The target was non-structural maintenance of chromosomes element 1 (Nse1) from Schizosaccharomyces pombe.

Target sequence: MEKERQDGLSDKHKFILQYIMCRTAGVDNEQVRELVQEQYGETATVEDVINELNNSLHNFDFKIKRVQDQLDGRLTLHFQNLSGDPVSQMATPYPPVQIELMRKIIEWIMKCDDYQYSLTTLQIQKLSRKEMGLAPSVIESHLHTFERDGWLRQREGIWTFTNHALAELDAYLHNEYESNLYECNACREIVIAGYVCDCGYCLHVYCCKHLAHVNCINCNTPWANATVIGRW

Starting antibody Fv, numbered sequentially along each chain: VH: QVQLQQSGPRLVRPSQTLSLTCAISGDSVSSDSAAWSWIRQSPSRGLEWLGRTYYRSKWFNDYAVSVKSRITVNPDTSRNQFTLQLNSVTPEDTALYYCARGYDFWSGYSPFDYWGQGTLVTVSS VL: QSALTQPASVSGSPGQSITISCTGTSSDVGAYNYVSWYQQHPDKAPKVLLYDVSNRPSGVSSRFSGSKSGNTASLTISGLQAEDQADYHCSSYTYSSTLVFGGGTKLTVL

A model of the two together, with the target as the first chain:
Amino acid sequence: MEKERQDGLSDKHKFILQYIMCRTAGVDNEQVRELVQEQYGETATVEDVINELNNSLHNFDFKIKRVQDQLDGRLTLHFQNLSGDPVSQMATPYPPVQIELMRKIIEWIMKCDDYQYSLTTLQIQKLSRKEMGLAPSVIESHLHTFERDGWLRQREGIWTFTNHALAELDAYLHNEYESNLYECNACREIVIAGYVCDCGYCLHVYCCKHLAHVNCINCNTPWANATVIGRW
Amino acid sequence: QVQLQQSGPRLVRPSQTLSLTCAISGDSVSSDSAAWSWIRQSPSRGLEWLGRTYYRSKWFNDYAVSVKSRITVNPDTSRNQFTLQLNSVTPEDTALYYCARGYDFWSGYSPFDYWGQGTLVTVSS
Amino acid sequence: QSALTQPASVSGSPGQSITISCTGTSSDVGAYNYVSWYQQHPDKAPKVLLYDVSNRPSGVSSRFSGSKSGNTASLTISGLQAEDQADYHCSSYTYSSTLVFGGGTKLTVL
Repeated sequence: MEKERQDGLSDKHKFILQYIMCRTAGVDNEQVRELVQEQYGETATVEDVINELNNSLHNFDFKIKRVQDQLDGRLTLHFQNLSGDPVSQMATPYPPVQIELMRKIIEWIMKCDDYQYSLTTLQIQKLSRKEMGLAPSVIESHLHTFERDGWLRQREGIWTFTNHALAELDAYLHNEYESNLYECNACREIVIAGYVCDCGYCLHVYCCKHLAHVNCINCNTPWANATVIGRW
Repeated sequence: QVQLQQSGPRLVRPSQTLSLTCAISGDSVSSDSAAWSWIRQSPSRGLEWLGRTYYRSKWFNDYAVSVKSRITVNPDTSRNQFTLQLNSVTPEDTALYYCARGYDFWSGYSPFDYWGQGTLVTVSS
Repeated sequence: QSALTQPASVSGSPGQSITISCTGTSSDVGAYNYVSWYQQHPDKAPKVLLYDVSNRPSGVSSRFSGSKSGNTASLTISGLQAEDQADYHCSSYTYSSTLVFGGGTKLTVL
């Protein structure tokens, strides 16, 4: 159907790839589905096209990952570089102090008390002054930069990872913060917004909404009694 | 197009290990959109899900309680296949064995959209 | 001794509608919306008809519909046709992240 090249990608595949690569915050799955159907016909699926792209991209240590938003279940597609240290790659355009601050913010989020997986602006300012000697106005500037570049998001001064950051940091978080991680028992992705039952079963907010019943499938205890993960 | 091709012995003696292989084409055993299951069927018990293997950042397994002490399901990424090992078989393990792909892991339970051709395994001395 | 109870057989005439029940417990069918239905013709592997209670995969006729109430899921086949003669299996997610099947229902088209 399409002309094959030495790398195994057709011109239609390259168009879809470029569409995804140009959108740093991720691309809505439904927008890509519409493009896939336009290029390949009504029966074509995002899953098939992305799998074919990833088979070719794997040879160059790249991947397209589909991420489910932990609150509303919206699916987005994210282009990733699998080579090297993810924090070093995210920090390539940043001066060394911003690189160190990002590493510290990741640590502070992952080691939060009370399952919050988020920090207030004041918490970041206090920790950065204490551990790095940085002034509050410098922190506000750096947080704006991290938000603009799609690494952190905030709501009313409460900061956490974006879906893009979670996708890029996945291996780093598993390697460096394994004992601080919760993984969803439905989809096996990291949980920063969800529930954990006393029995240890953990679900994203959205994954929990798919259940017909309000009880944990492992121990039958109501999810209403579970510990909340994250601030959402 | 996904296809699952089964192989393995059709006759196994009691107390031995039943080993079956499922070769995958058109998809990857390490796909983060799939889970790979073994299911068996007998006239007396009908369909019976045995277990699965799947990759989500790392490898996971889930096994049916009835066989959990005897079963292992392993991926083989280099050959793009997955295997069933069922230890200490008895005549009650005689069944038609299928491998199957589970689709759409977002729901926590995937319908089985592609099945192998089936392997009738008899356990007798 | 399937975990889910289905009638052993059901029959109907061409053009009629029939319903096959799948009864579980509050820990499976009653707890989760992860019920699937499979059609199996003789000497063939099962084929998915419905998932998540009522969703049809691409290529499955709209004559097949599904519903659930309490601990019982139902498959309805409308406009019954000769080729619908087959075995029908339900499945559900259970506690401990496992799956169970019903005992199967043989549908005879008269």

All structures and outcomes here were computed predictions, and none was checked by experiment.

## Trial 1

With light-chain Tyr32Trp + Ser97Tyr in the sequence, predicted affinity was as poor as at the start. Neither version could be placed reliably on the target, so there were no contacts to compare. The starting design was kept.

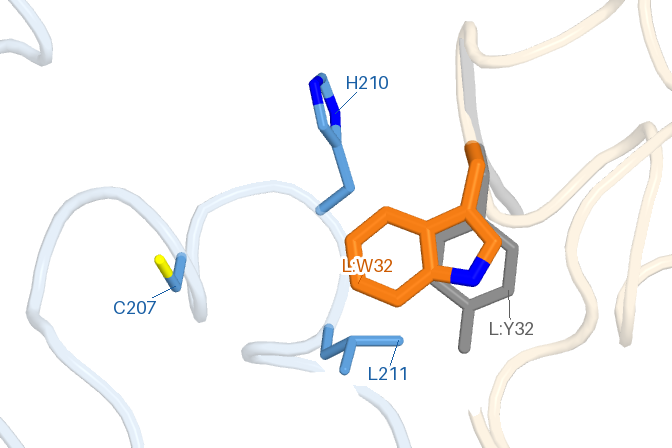
Light-chain Tyr32Trp near target Cys207, His210 and Leu211, with the old binder overlaid on the new pose, the old side chain gray, the new one orange and target residues blue. Each close-up shows one of several predicted models, with close polar atoms joined by dashes; some don't hold up in repeat predictions, and the text doesn't count them.

## Trial 2

The predicted interface for heavy-chain Phe105Tyr was as weak as that of the starting design. Adding a hydroxyl to this CDR-H3 ring left the binding position uncertain, and the replacement was dropped.

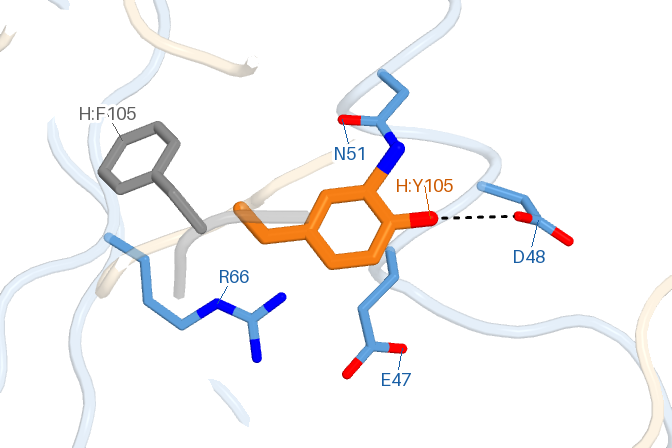
Heavy-chain Phe105Tyr, overlaid on the new pose, near target Glu47, Asp48, Asn51 and Arg66.

## Trial 3

Heavy-chain Arg56Ala + Phe105Val was predicted to be a neutral change, leaving an equally poor binder. Removing a positive charge from CDR-H2 and a ring from CDR-H3 produced no settled binding mode. Neither replacement was kept.

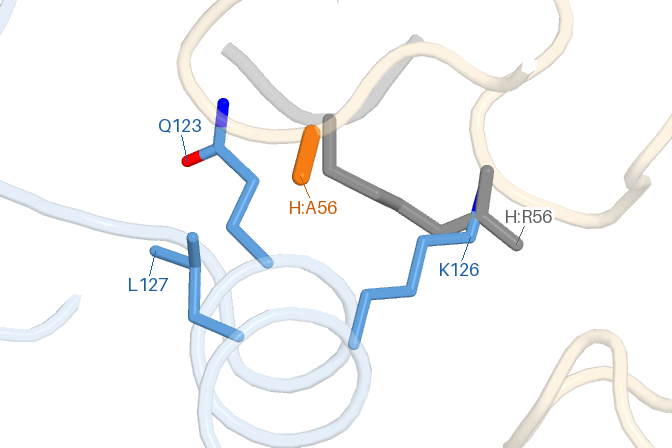
Heavy-chain Arg56Ala, overlaid on the new pose, near target Gln123, Lys126 and Leu127.

## Trial 4

Introducing heavy-chain Ser57His + Phe105Tyr increased predicted affinity, and the antibody now took a definite position. In CDR-H2, His57 lay against target His174 and Glu183 and hydrogen-bonded to both. In CDR-H3, Tyr105 rested on target Glu47 and Arg66, with a hydrogen bond to the glutamate.

Both rings carry polar groups, which plausibly suited these charged patches. Since Phe105Tyr alone had not helped, His57 appeared to make the difference, though it may have needed the tyrosine. The pair was carried forward.

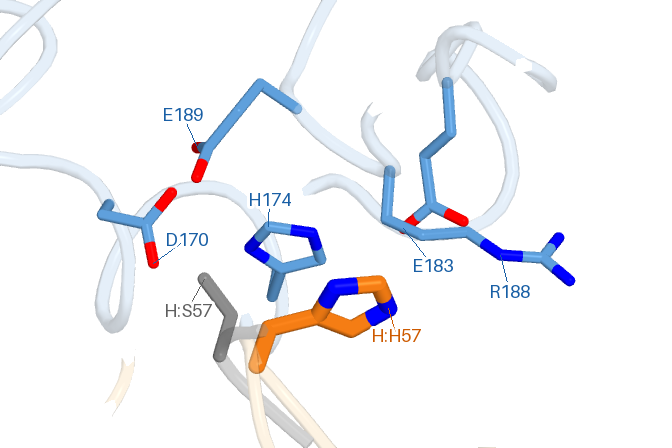
Heavy-chain Ser57His with target Asp170, His174, Glu183 and Arg188.

## Trial 5

Once heavy-chain Phe60Glu + light-chain Ser97Thr were in the sequence, expected affinity was lower. Heavy-chain Phe60 had leaned on target Arg188, while light-chain Ser97 had only grazed target Asn185. Afterward, the antibody had no dependable placement. Losing a ring against the arginine, or putting an acid near target Glu183, may have hurt, but the replacements were not tested separately. Both were discarded.

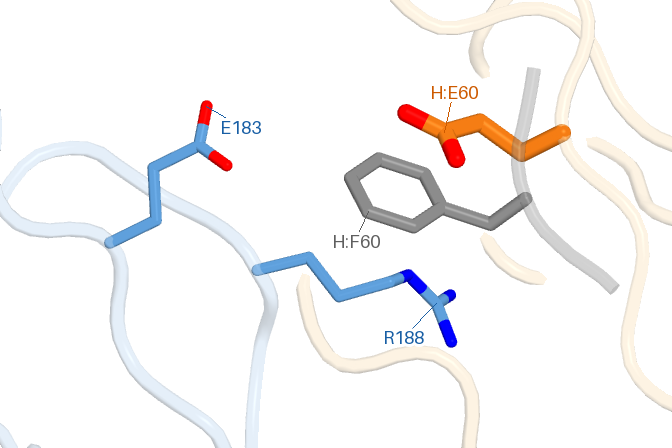
Heavy-chain Phe60Glu with target Glu183 and Arg188.

## Trial 6

The modelled interface for heavy-chain His57Tyr + light-chain Tyr32Trp was probably worse than that of the best design so far. Heavy-chain His57 had bonded to target His174 and Glu183, and light-chain Tyr32 had touched target Leu211. The variant's position was too uncertain to give new contacts. The longer tyrosine may have been unable to reproduce the histidine's bonds. The trial 4 design stayed.

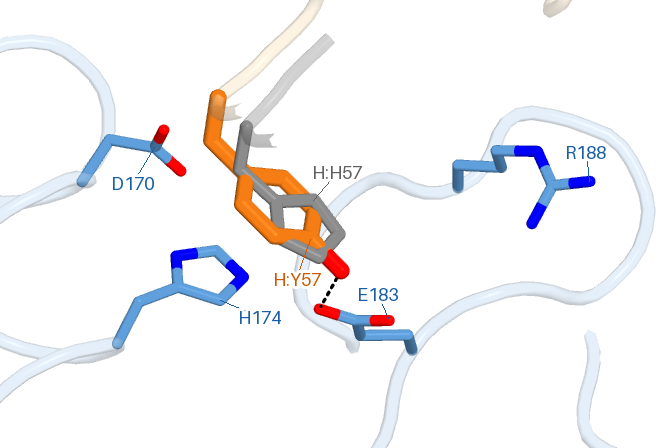
Heavy-chain His57Tyr with target Asp170, His174 and Glu183.

## Trial 7

Heavy-chain Trp106Val + light-chain Tyr32Trp was predicted to make a better binder. In CDR-L1, Tyr32 had reached only target Leu211, whereas Trp32 also covered Ala186, Leu203 and His210. The broader indole seemed well suited to this largely nonpolar patch. The backbone of light-chain Tyr95 also gained a hydrogen bond to target Tyr201.

At heavy-chain 106, valine kept the contact with target Gln68 but lost Leu75. Better light-chain packing, reduced CDR-H3 bulk or both could explain the gain. Both replacements were kept.

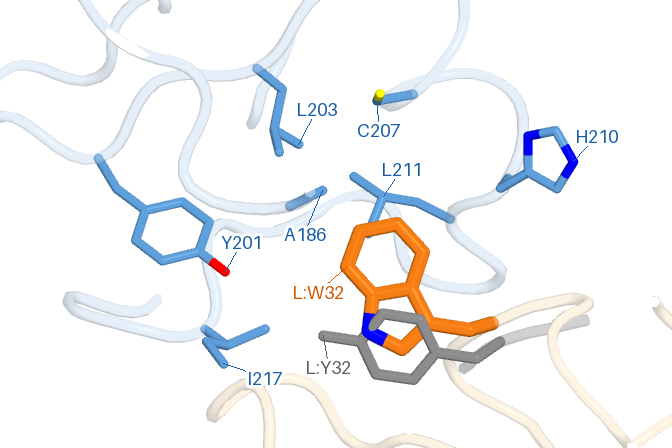
Light-chain Tyr32Trp with target Ala186, Leu203, His210 and Leu211.

## Trial 8

Introducing heavy-chain Phe60Tyr left computed affinity about the same. The ring stayed on target Arg188 and added a hydrogen bond to Glu183. Heavy-chain Gly26 and Asp27 gained bonds to target Asn51, while heavy-chain Val106 lost its packing against target Gln68. New hydrogen bonds often just replace bonds to water, which may be why these brought no clear benefit. The replacement was not adopted here.

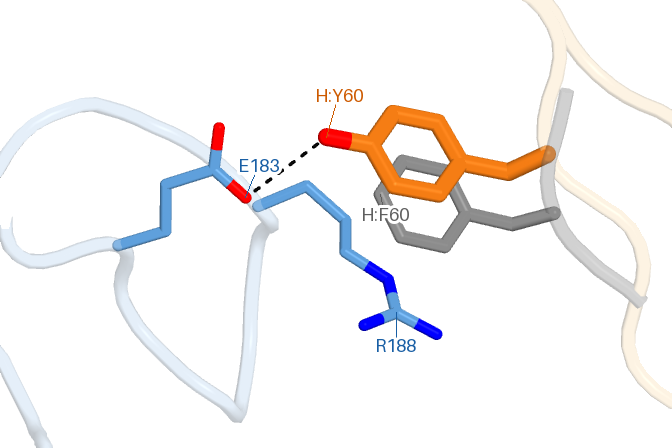
Heavy-chain Phe60Tyr with target Glu183 and Arg188.

## Trial 9

With heavy-chain His57Tyr + Asp104Glu in place, predicted affinity was far lower, and the complex lost its defined arrangement. Heavy-chain Asp104 had made no consistent contact, so suspicion fell on losing the histidine's bonds to target His174 and Glu183. A longer acid could also have disturbed CDR-H3. The trial 7 design stayed.

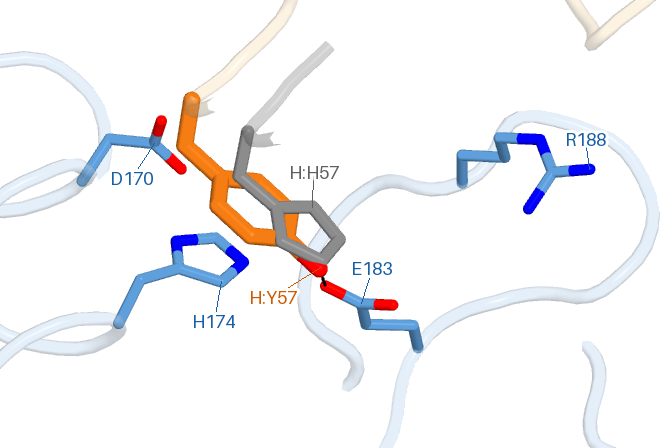
Heavy-chain His57Tyr with target His174, Glu183 and Arg188.

## Trial 10

The predicted interface for heavy-chain Tyr103Gln + heavy-chain Tyr105Trp + light-chain Ala31Arg was far worse than that of the best design so far. Heavy-chain Tyr103 had rested on target Glu47, heavy-chain Tyr105 by then had no stable contact, and light-chain Ala31 had shared a backbone hydrogen bond with target Ala212.

No reliable placement remained. A bulky arginine may have obstructed that close backbone approach, but either CDR-H3 change could also have been responsible. All three were dropped.

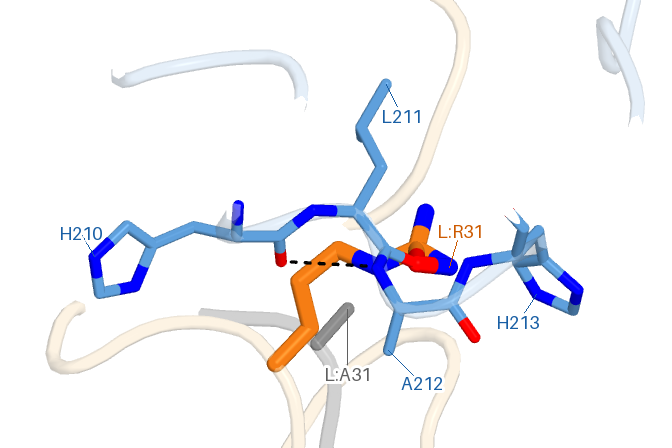
Light-chain Ala31Arg, overlaid on the new pose, near target His210, Leu211, Ala212 and His213.

## Trial 11

Heavy-chain Phe60Tyr + light-chain Tyr95Thr was predicted to make a far better binder. As in trial 8, heavy-chain Tyr60 stayed on target Arg188 and bonded to Glu183, while heavy-chain Val106 left target Gln68. In CDR-L3, Thr95 kept the contact with target Ile217 but lost the backbone bond to Tyr201.

Because Phe60Tyr alone had been neutral, the gain pointed to Thr95, at least alongside Tyr60. A compact side chain may have fitted more easily, though the contacts did not explain so large an effect. Both were carried forward.

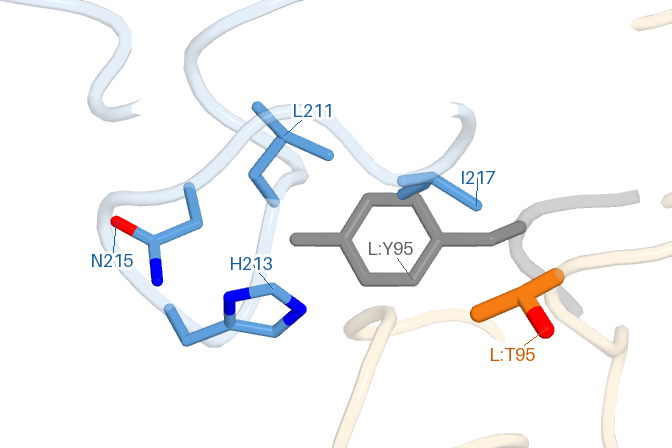
Light-chain Tyr95Thr with target Leu211, His213, Asn215 and Ile217.

## Trial 12

Introducing heavy-chain Asp104Gln + Val106Gly slightly increased predicted affinity. Position 104 traded a glancing contact with target Arg66 for one with Cys187. Position 106 went from brushing target Ala186 and Cys187 to brushing Gln68, Cys187 and Cys207. Such faint contacts explained little, although shedding charge and bulk may have helped CDR-H3 settle. Both replacements were kept.

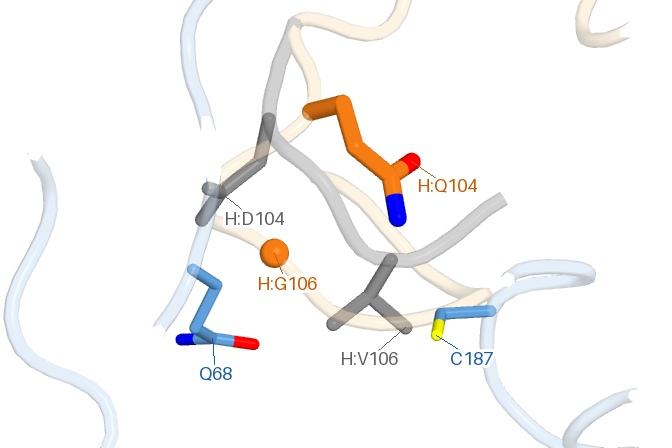
Heavy-chain Asp104Gln + Val106Gly, overlaid on the new pose, near target Gln68 and Cys187.

## Trial 13

Once heavy-chain Asp27Gln + His57Ser were in the sequence, expected affinity was lower. In CDR-H1, Gln27 preserved the packing and hydrogen bond with target Asn51. Heavy-chain Ser57 still touched target His174, but exchanged the bonds to His174 and Glu183 for one to Asp170.

Serine may have been too small to fill the site. New contacts from heavy-chain Gln1 to target Asp48 and Glu52 did not rescue the pair, which was discarded.

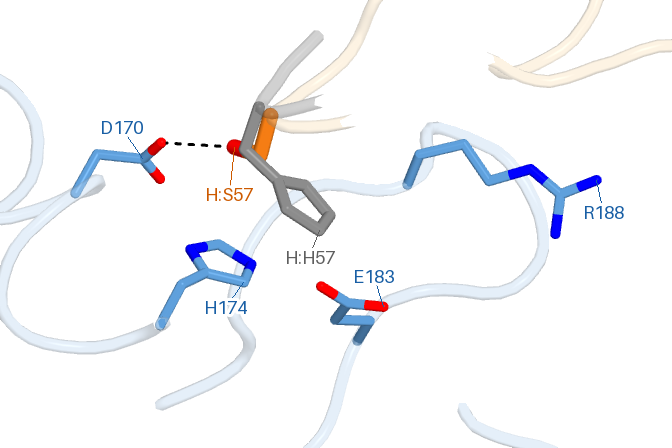
Heavy-chain His57Ser with target Asp170, His174 and Glu183.

## Trial 14

The computed interface for heavy-chain His57Leu + Tyr60Gln + Tyr103Gln was about equal to that of the best design so far. Leu57 lost the histidine's hydrogen bonds but nestled against target Ala171 and His174. Gln60 let go of target Arg188. Gln103 replaced packing on target Glu47 and Arg66, and a bond to Arg66, with a bond to Glu47.

Heavy-chain Arg56 gained a salt bridge to target Asp170, while heavy-chain Arg52 came near the like-charged target Arg188. Heavy-chain Tyr54 switched from bonding with that arginine to lying against it, and heavy-chain Asp27 lost its bond to target Asn51. Gains and losses apparently cancelled, and nothing was carried forward.

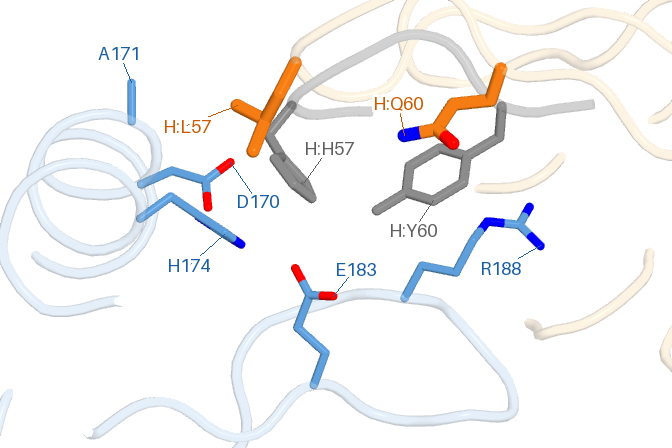
Heavy-chain His57Leu + Tyr60Gln with target Ala171, His174, Glu183 and Arg188.

## Trial 15

Heavy-chain Asp62Phe + Tyr109Ser + Ser110Tyr, together with light-chain Ser97Tyr, was predicted to make a slightly better binder. Light-chain Tyr97 hydrogen-bonded to the backbone of target Ala186, where the shorter serine had made no lasting contact. In the heavy-chain framework, Phe62 only skimmed target Arg188, as the aspartate had. Heavy-chain 109 lost a faint contact with target Ala186, and 110 stayed unengaged.

The backbones of heavy-chain Gly26 and Gly106 gained bonds to target Asn55 and Gln68, respectively. Heavy-chain Ser107 met target His210, while heavy-chain Asp27 lost its bond to target Asn51. No single replacement could be credited, and all four were kept.

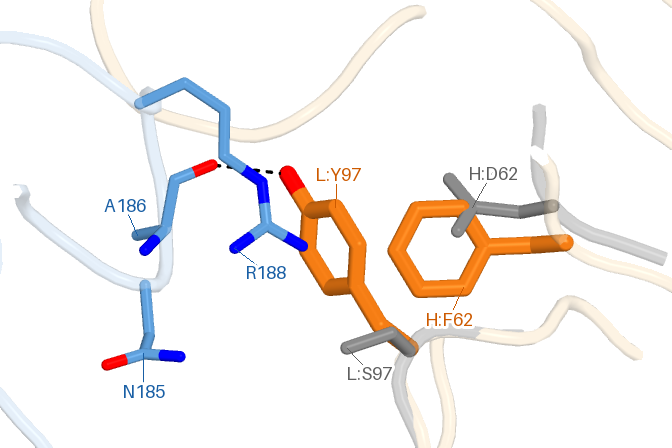
Light-chain Ser97Tyr + heavy-chain Asp62Phe with target Asn185, Ala186 and Arg188.

## Trial 16

Introducing heavy-chain His57Tyr + Phe62Tyr slightly decreased predicted affinity. Tyr57 lay against target His174 and Glu183 but lacked the histidine's bond to Glu183. Tyr62 gained a hydrogen bond to target Arg188 as heavy-chain Tyr54 lost its own, suggesting that the arginine had merely changed partners. Neither replacement was kept.

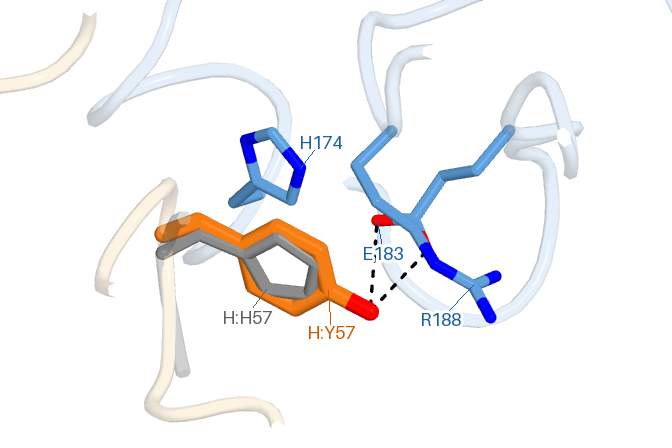
Heavy-chain His57Tyr with target His174, Glu183 and Arg188.

## Trial 17

With heavy-chain Phe62Tyr + Ser107Ala in place, expected affinity was slightly lower. Ala107 touched target His210 just as serine had, and target Arg188 again bonded to heavy-chain Tyr62 instead of Tyr54. The repeat suggested that this exchange carried a small cost, although Phe62Tyr was never tried alone. The pair was dropped.

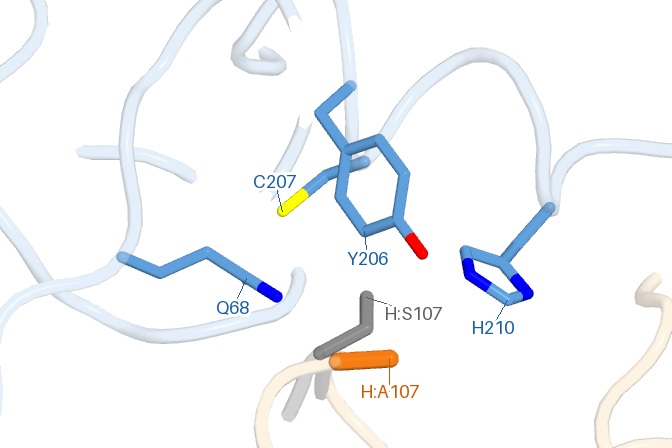
Heavy-chain Ser107Ala with target Gln68, Tyr206, Cys207 and His210.

## The resulting design

The trial 15 design was the best overall, with a confidently modelled interface and far better predicted binding than the start. It carried heavy-chain Ser57His + Phe60Tyr + Asp62Phe + Asp104Gln + Phe105Tyr + Trp106Gly + Tyr109Ser + Ser110Tyr and light-chain Tyr32Trp + Tyr95Thr + Ser97Tyr.

Final sequence: VH: QVQLQQSGPRLVRPSQTLSLTCAISGDSVSSDSAAWSWIRQSPSRGLEWLGRTYYRHKWYNFYAVSVKSRITVNPDTSRNQFTLQLNSVTPEDTALYYCARGYQYGSGSYPFDYWGQGTLVTVSS VL: QSALTQPASVSGSPGQSITISCTGTSSDVGAWNYVSWYQQHPDKAPKVLLYDVSNRPSGVSSRFSGSKSGNTASLTISGLQAEDQADYHCSSYTTSYTLVFGGGTKLTVL

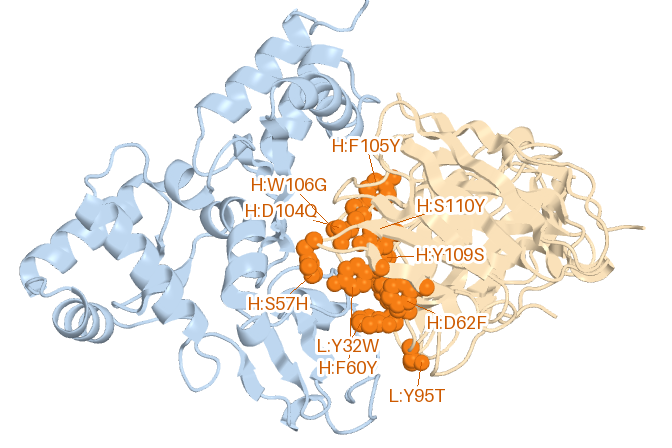
The whole final complex, with the target pale blue, the binder pale orange and side chains that differ from the start as orange spheres.

## What the predictions favored

In heavy-chain CDR-H2, the predictions favored histidine at 57 against target His174 and Glu183, although leucine was tolerated in one combination. Target Arg188 was held by an aromatic ring at heavy-chain 60 and a hydrogen bond from heavy-chain Tyr54. In CDR-H3, the favored design had tyrosines at 103 and 105 by target Glu47 and Arg66, and a small residue at 106 by target Gln68. Heavy-chain Asp32, never varied, formed salt bridges with target Lys63 and Lys65.

On the light-chain side, the predictions favored a large aromatic at 32 over target Leu203, His210, Leu211 and Ile217. It was flanked by backbone bonds from light-chain Ala31 and Asn33 to target Ala212 and His210. Compact threonine suited light-chain 95, and tyrosine at 97 reached the backbone of target Ala186.

The choices to avoid, all inferred from combined replacements, were tyrosine or serine at heavy-chain 57, an acid at heavy-chain 60, arginine at light-chain 31, and a tyrosine at heavy-chain 62 competing for target Arg188.